# A helical minibinder on an actinomycete RNA pyrophosphohydrolase

The target was an RNA pyrophosphohydrolase from Actinomycetes, or possibly one domain of it. The site spanned a patch of strands, the loops around it and a neighboring helix. The 72-residue binder met this surface with two helices and an N-terminal tail.

Target sequence: MNYIAELRELVGTRPLILPGTSVLIADERGRLLLVFRGESQDWGLPGGFLDPGESYEDAGRREVREEIGLAVRDLELFGVYSGPEYFYRYPHGDEVHNVTAAFTATVENAEVTVDGTEITGYEFFALDRLPDDIIAPERPIVEDYVNRFGG

Starting binder: RRRFFKPPPAARAEIDFLHGQYMLLLRLVRENAGLFPSEADAKATIQRVSFEYFGMYREVRERALEEAEAAQ

The predicted pose of the binder on its target:
């Protein structure tokens, strides 16, 4: 049983403050990689919460490898996202105050492989054709990316 | 310039229907995992259904986007 699952057994769905990472990967044409989570029916960035003992960078590398099969070469801090607007109630009722470190990343190659359990699809989106159904805590991260690199 | 595409109501209704069907199938496979020849077979079925649903969802979204662009 993983760390967050163990916490939830003790505290239920009450709000937790959880550190996480989000990883911004662009292809050679400047299109942003988003992943689709079929059960929640939304798009998001590759990433997730830290395991005990992980740095943000280690969590980012792990999540990218696990979710989409890519090996990160370099990570650069893009921004830190915290505050009341990053509260989110996930579909299973779990409530989280997200504290997120977002990174831009370069990867060895962009040949994505998803295993079909949590992540059921992916797409590299042109920055002027992004989907509207991006998970709420990551929407500002994507908007900042578009503002900095779009246009 | 618009940066985020929101499917129109008809496409959203179709997407919602597909999602409901997907969640029902997923639940049925998980609740009946013991009827599969192995745990690996049940997992493979979940993966196949998940990828098929994503394909159908994407087709609806892409059609809606093409129609919106053609109307300009």
């Amino acid at each position: 049983m993983n760390y967050i699952a163990e916490l939830r057994e003790l505290v239920g769905t009450r709000p937790l403050i959880l550190p996480g990472t989000s990883v911004l990967i662009a292809d050679e044409r400047g299109r942003l990689l988003l992943v689709f989570r079929g059960e929640s029916q939304d798009w998001g960035l590759p990433g997730g919460f830290l395991d005990p003992g992980e740095s943000y960078e280690d969590a980012g590398r792990r999540e990218v490898r696990e979710e989409i099969g890519l090996a990160v070469r370099d990570l650069e801090l893009f921004g830190v996202y915290s505050g009341p607007e990053y509260f989110y109630r996930y579909p299973h009722g779990d409530e989280v105050h997200n504290v997120t470190a977002a990174f831009t990343a370069t990867v060895e190659n962009a040949e994505v492989t998803v295993d079909g359990t949590e992540i059921t699809g992916y797409e590299f989106f042109a920055l002027d054709r992004l989907p509207d159904d991006i998970i709420a805590p990551e929407r500002p991260i994507v908007e900042d990316y578009v503002n900095r690199f779009g246009g | 310039r618009r940066r985020f595409f929101k499917p129109p109501p008809a496409a959203r209704a179709e997407i919602d229907f597909l999602h409901g069907q997907y969640m029902l199938l997923l639940r049925l496979v998980r609740e009946n995992a013991g009827l599969f020849p192995s745990e690996a077979d049940a997992k493979a079925t979940i993966q196949r259904v998940s990828f098929e649903y994503f394909g159908m969802y994407r087709e609806v979204r892409e059609r809606a986007l093409e129609e919106a662009e053609a109307a300009q």

Nothing here was measured: every structure and every outcome is a computed prediction. Each candidate was made from the best design so far and compared with it.

## The helices at the target's G38 to Q41

The first candidate combined R1N and Y53H. The binder's R1, at the tip of the tail, had no lasting contact, while Y53 in helix 2 hydrogen-bonded to the target's Q41. It ranked far worse, and its position on the target could not be predicted reliably. Histidine may be too short to reach Q41, though the two changes were not separated.

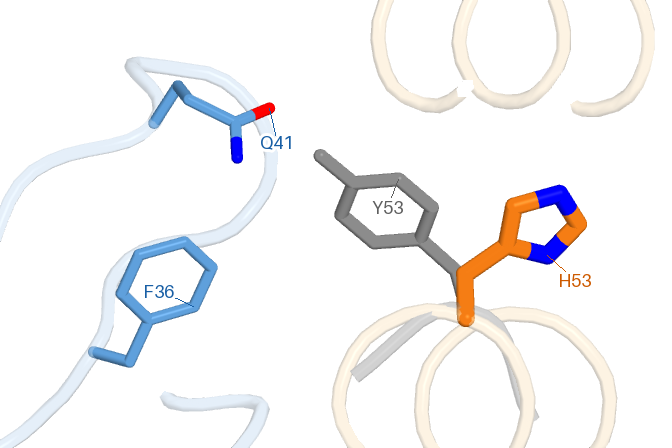
Y53H, overlaid on the earlier pose near the target's F36 and Q41, with the old side chain gray, the new one orange and target residues blue. Dashes in these pictures mark polar contacts in a single prediction; the text counts only contacts that most of the models share.

Next came L26F and E69D. L26 in helix 1 had rested against the target's E39, and E69 in helix 2 had formed a salt bridge with the target's R129. The result was a poorer predicted binder with an uncertain placement. A bulkier ring could crowd E39, or the shorter acid could fall short of R129.

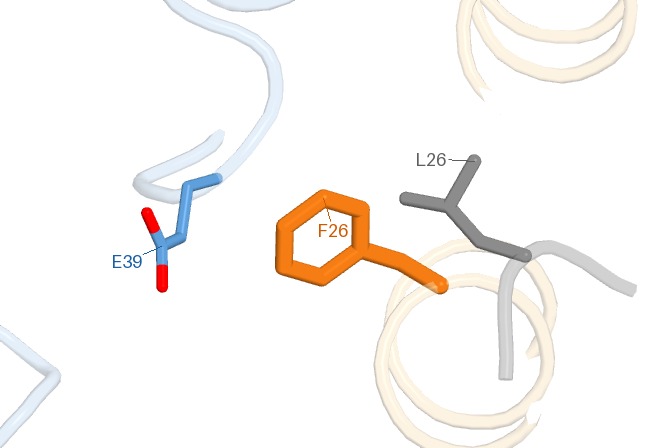
L26F beside the target's E39.

R30M replaced a helix 1 arginine that formed a salt bridge with the target's E39. This candidate ranked far worse, and no dependable binding geometry emerged. Methionine keeps much of arginine's length but has no charge, so the lost pairing with the acid is the likely cause.

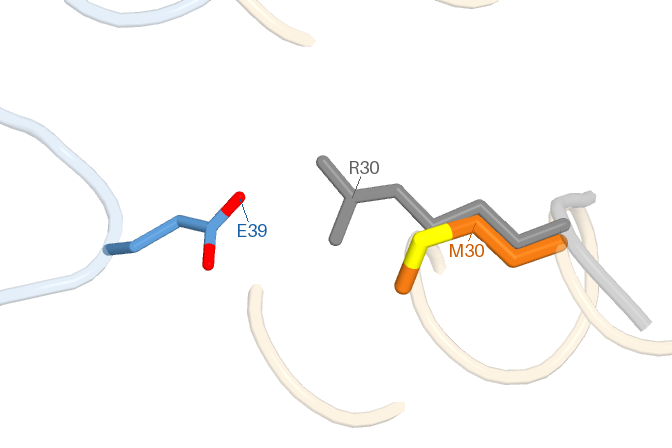
R30M, overlaid on the earlier pose, with the target's E39.

## The aromatic patch and its neighbors

Y57N altered a helix 2 tyrosine that lay against the target's F36 and W43 and hydrogen-bonded to W43. It gave a far poorer predicted binder whose docking was unresolved. Asparagine can form hydrogen bonds, but it probably lacks the reach and flat surface needed to cover these target rings.

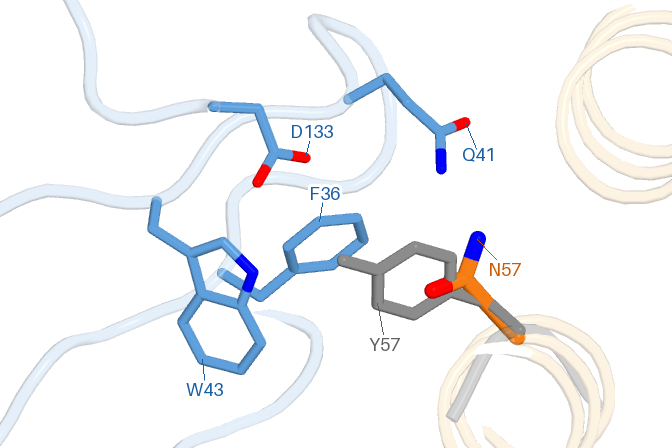
Y57N, overlaid on the earlier pose, among the target's F36, Q41, W43 and D133.

Y57V put a small hydrophobic residue in place of the same tyrosine, the partner of the target's F36 and W43. It ranked far worse, again without a trustworthy pose. Taken with asparagine, this suggests that neither polarity nor hydrophobicity alone replaces a large ring bearing a hydroxyl.

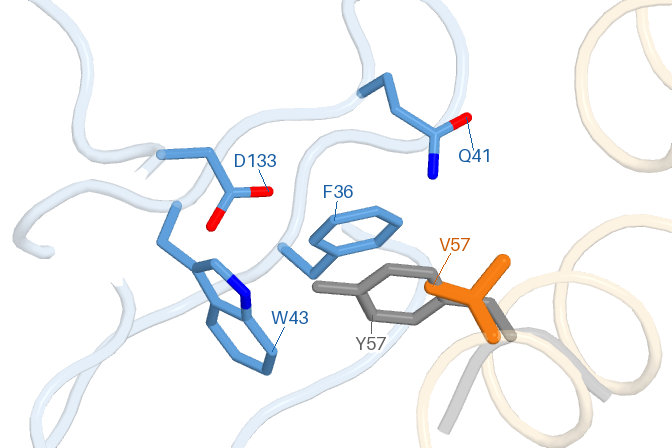
Y57V, overlaid on the earlier pose, facing the target's F36 and W43.

H19R and L24Q both fell in helix 1. H19 had hydrogen-bonded to the backbone of the target's G38 and E39 and had both touched and bonded to Q41; L24 had no regular target partner. The pair ranked worse, leaving the binder's placement in doubt. A long, flexible arginine may not reproduce the compact histidine's bonds, although losing leucine could also have affected the binder's fold.

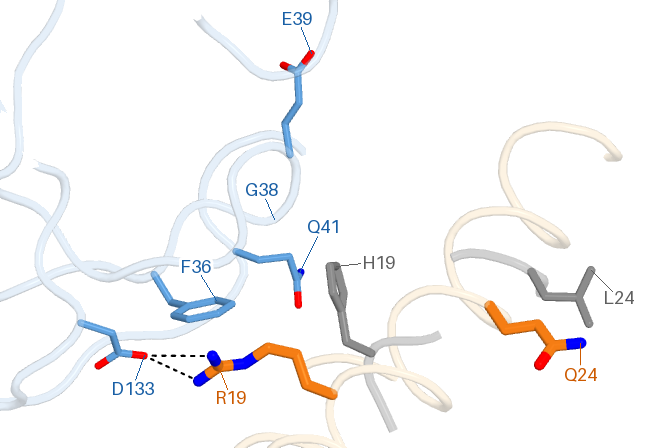
H19R and L24Q, with the target's G38, E39 and Q41.

Y53L exchanged the tyrosine that bonded to the target's Q41 for an aliphatic residue. This was a far poorer predicted binder, with no reliable arrangement on the target. Leucine has no side-chain hydrogen-bonding group, and the result suggests that nonpolar bulk is not enough here.

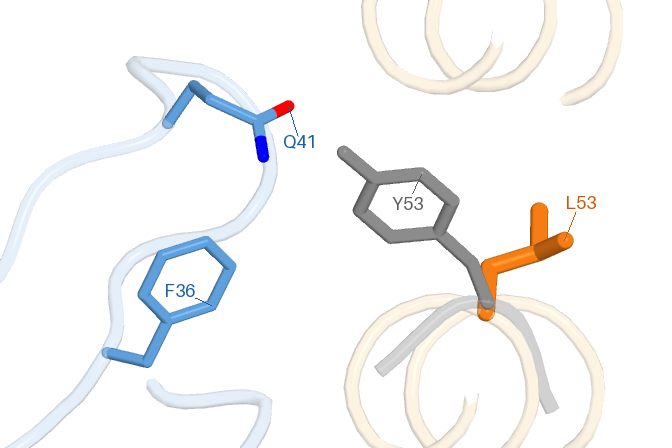
Y53L, overlaid on the earlier pose, near the target's F36 and Q41.

Another candidate joined Y22F with R61E. Y22 in helix 1 had leaned on the target's G38, while R61 in helix 2 had paired with the target's E123 and lain against F125. It ranked far worse and could not be placed with confidence. Setting an acid opposite E123 seems a more disruptive step than removing a hydroxyl, but neither change was tried alone.

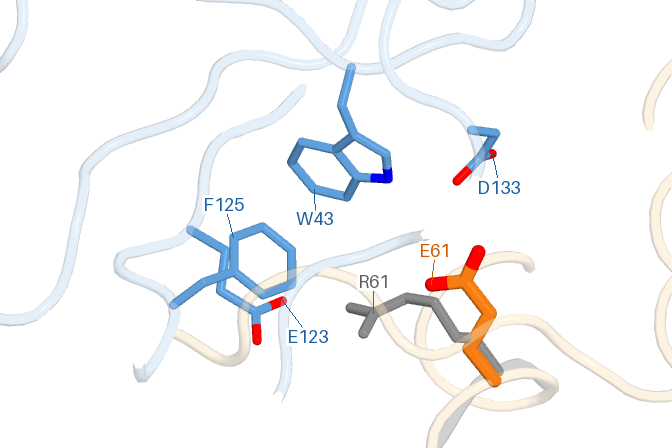
R61E, overlaid on the earlier pose, near the target's W43, E123 and F125.

Y53S kept a hydroxyl at the position that bonded to the target's Q41 but removed the ring. The candidate ranked worse, and its pose was uncertain. Like histidine and leucine, serine cannot hold a polar group as far out as tyrosine does, which may account for all three results. The contacts do not explain why serine cost less.

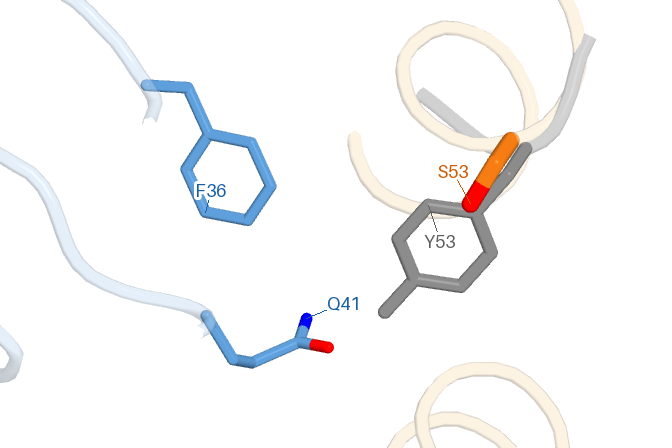
Y53S, overlaid on the earlier pose, with the target's F36 and Q41.

## The tail and the length of helix 2

R3E was paired with Y22L. In the tail, R3 had made a backbone-to-backbone hydrogen bond with the target's L130 and touched V146; Y22 had covered the target's G38. Together they produced a far poorer predicted binder with no settled position. Glutamate could keep the backbone bond but might be repelled by the target's nearby D128, and leucine lacks a flat face to lay over glycine. Either could be responsible.

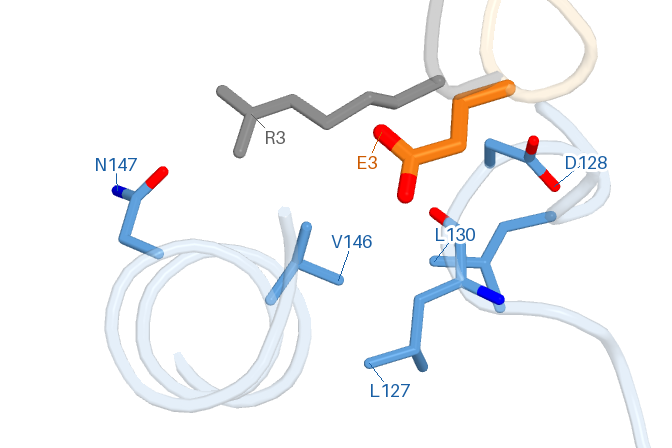
R3E, overlaid on the earlier pose, near the target's D128, L130 and V146.

F54M and Y57D removed neighboring rings from helix 2. F54 had nestled among the target's F36, W43, T120 and G121, and Y57 had shared F36 and W43. This candidate ranked worse, with its docking left unclear. Lost aromatic contact is a plausible reason, though it does not explain why the drop was smaller than with Y57N or Y57V alone.

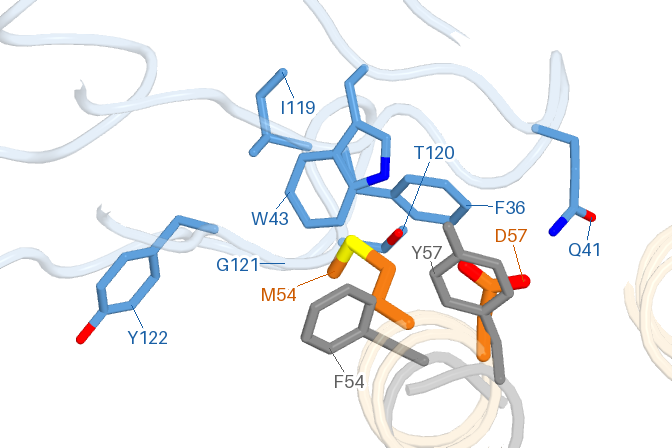
F54M and Y57D, overlaid on the earlier pose, with the target's F36, W43, T120 and G121.

K6N and Q47N each shortened a side chain. K6 in the tail had lain along the target's D132, and Q47 in helix 2 had touched the target's G116 and bonded to the backbone of D115. The design ranked far worse and lacked a dependable pose. The shorter amide may have missed that backbone, or losing a positive charge beside D132 may have mattered.

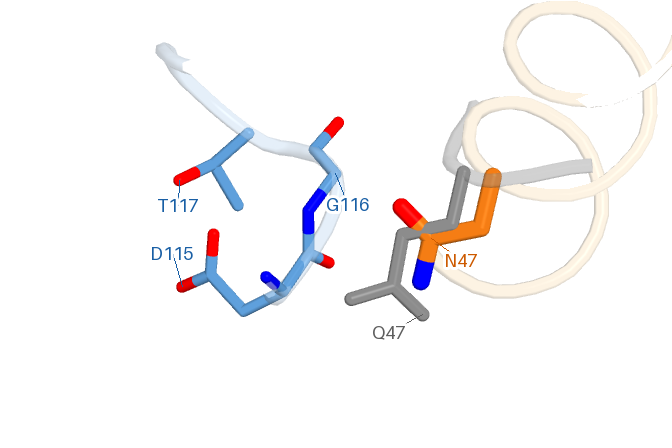
Q47N, overlaid on the earlier pose, beside the target's D115, G116 and T117.

R2K and L65Q lay at opposite ends of the binder. R2 had only grazed the target's D128, and L65 in helix 2 had rested on the target's R129. This was a better predicted binder, and it became the best design so far. K2 had no persistent contact and Q65 just brushed R129, while the binder's R3 now lay against D128. The tail may have settled more comfortably, or glutamine may suit an exposed edge better than leucine, but the contacts give no clear explanation.

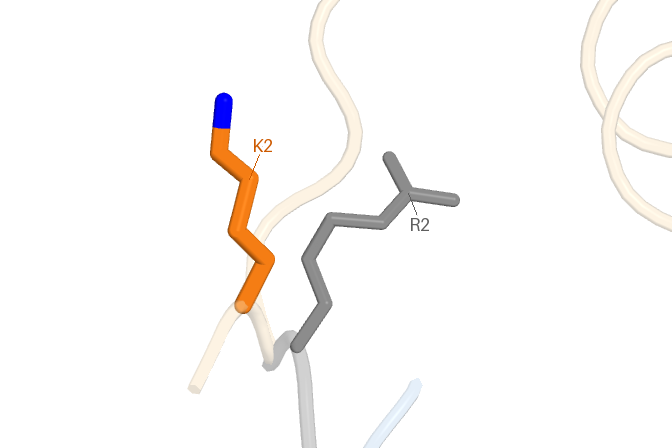
R2K, with no target residue close enough to be drawn.

## The polar rim and the face of helix 2

R58Q changed a helix 2 arginine that, in the best design so far, formed a salt bridge with the target's E123. It ranked better and was carried forward. Q58 hydrogen-bonded to E123 and lay against the target's W43, and the binder's Y53 gained contact with the target's F36. The smaller, neutral amide probably allowed a closer fit at the aromatic patch, while the binder's R61 still supplied a countercharge for E123.

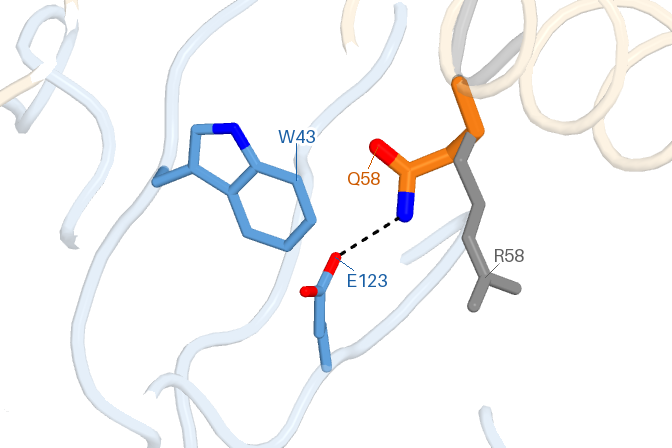
Q58 and the arginine it replaced in R58Q, with the target's W43 and E123.

S50N enlarged a helix 2 serine that touched the target's T120. The change gave a better predicted binder and was kept. N50 preserved that contact and added hydrogen bonds to the backbone of the target's G116 and T117. Asparagine apparently had the reach to satisfy loop backbone groups that serine did not engage.

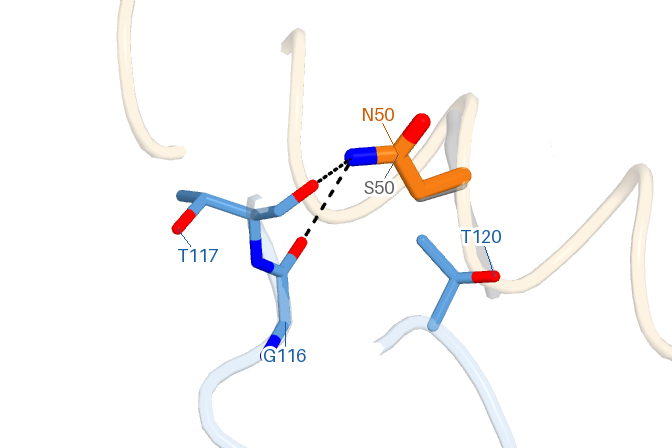
S50N beside the target's G116, T117 and T120.

R12Q came with Q65E. R12 in helix 1 had been in slight contact with the target's Q41 and D133, as Q65 had with R129. The candidate ranked about the same, so neither change was kept. Q12 still skimmed Q41, and E65 formed a salt bridge with R129. An exposed ion pair may be worth little in water, or its benefit may have been offset by losing R12.

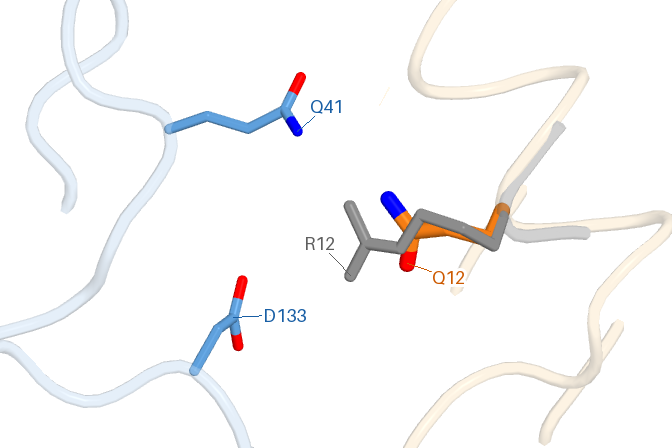
R12Q near the target's Q41 and D133.

Q21K in helix 1 and R48E in helix 2 replaced residues with no sustained target contact. The pair ranked better, and both changes entered the best design so far. Neither new residue engaged the target, so the contacts do not explain the gain. An effect on the binder's own helices or charge distribution is possible.

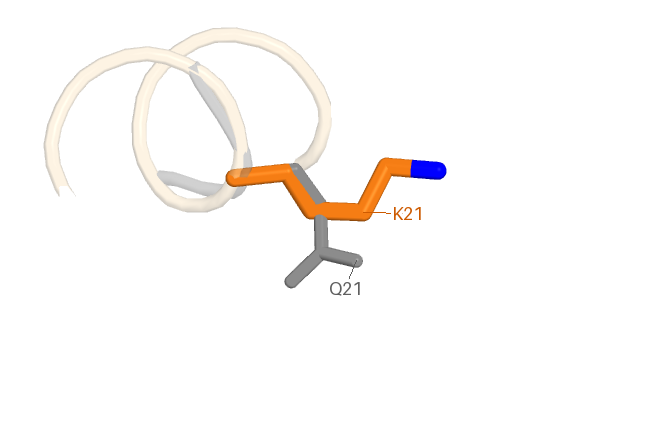
Q21K, with no target residue near enough to be shown.

K2Q was combined with Y57V. K2 had no regular partner, whereas Y57 lay on the target's F36 and W43 and by now hydrogen-bonded to both W43 and D133. The outcome was a far poorer predicted binder with an unreliable pose. Since Y57V alone had done similar harm, losing the tyrosine was the likely cause.

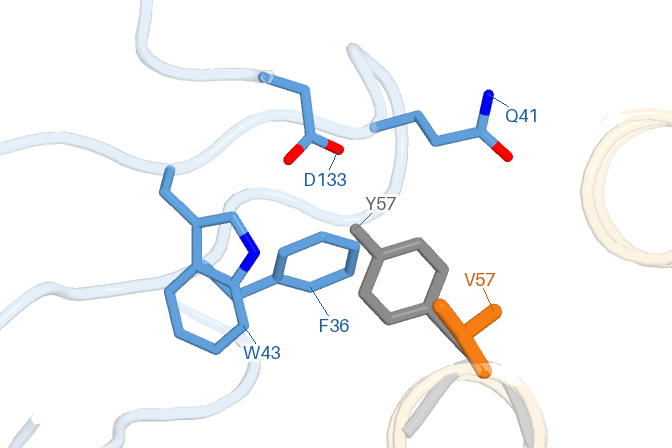
Y57V, overlaid on the earlier pose, near the target's F36, W43 and D133.

## The interface as a whole

The best design overall carried R2K, Q21K, R48E, S50N, R58Q and L65Q. It ranked far better than the starting binder, and its interface was predicted with confidence.

Final binder: RKRFFKPPPAARAEIDFLHGKYMLLLRLVRENAGLFPSEADAKATIQEVNFEYFGMYQEVRERAQEEAEAAQ

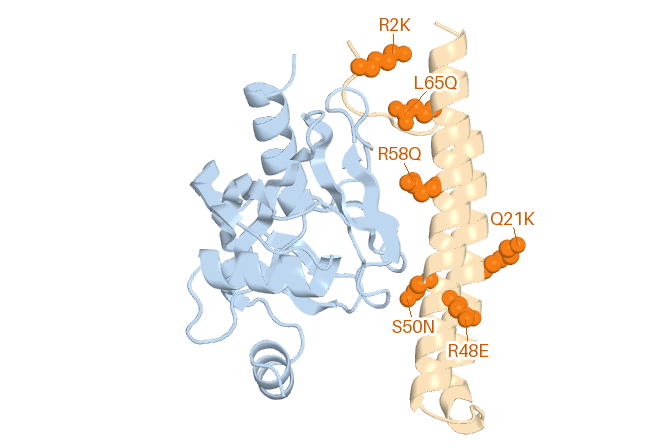
The final complex, with the target pale blue, the binder pale orange and side chains that differ from the start as orange spheres.

The predictions favored large aromatic residues on helix 2: Y57 over the target's F36 and W43, Y53 reaching Q41, and probably F54 beside them. They also favored a positive residue at binder position 30, opposite the target's E39. Amides suited position 50, by the backbone of the target's G116, and position 58, between the target's W43 and E123.

The case for keeping the binder's R3, K6, H19, Y22, L26, Q47, R61 and E69 was weaker, because each was changed only in a pair. The binder's F4, seated among the target's L130, I134 and V142, and F5 and F51 made contacts that went untested.

The predictions argued against shrinking Y53 or Y57, neutralizing R30 and, less certainly, placing acids opposite the target's acidic residues. Salt bridges were best judged individually: removing the one from position 30 was costly, while the one from position 58 gave way profitably to a neutral hydrogen bond and an apparently closer fit.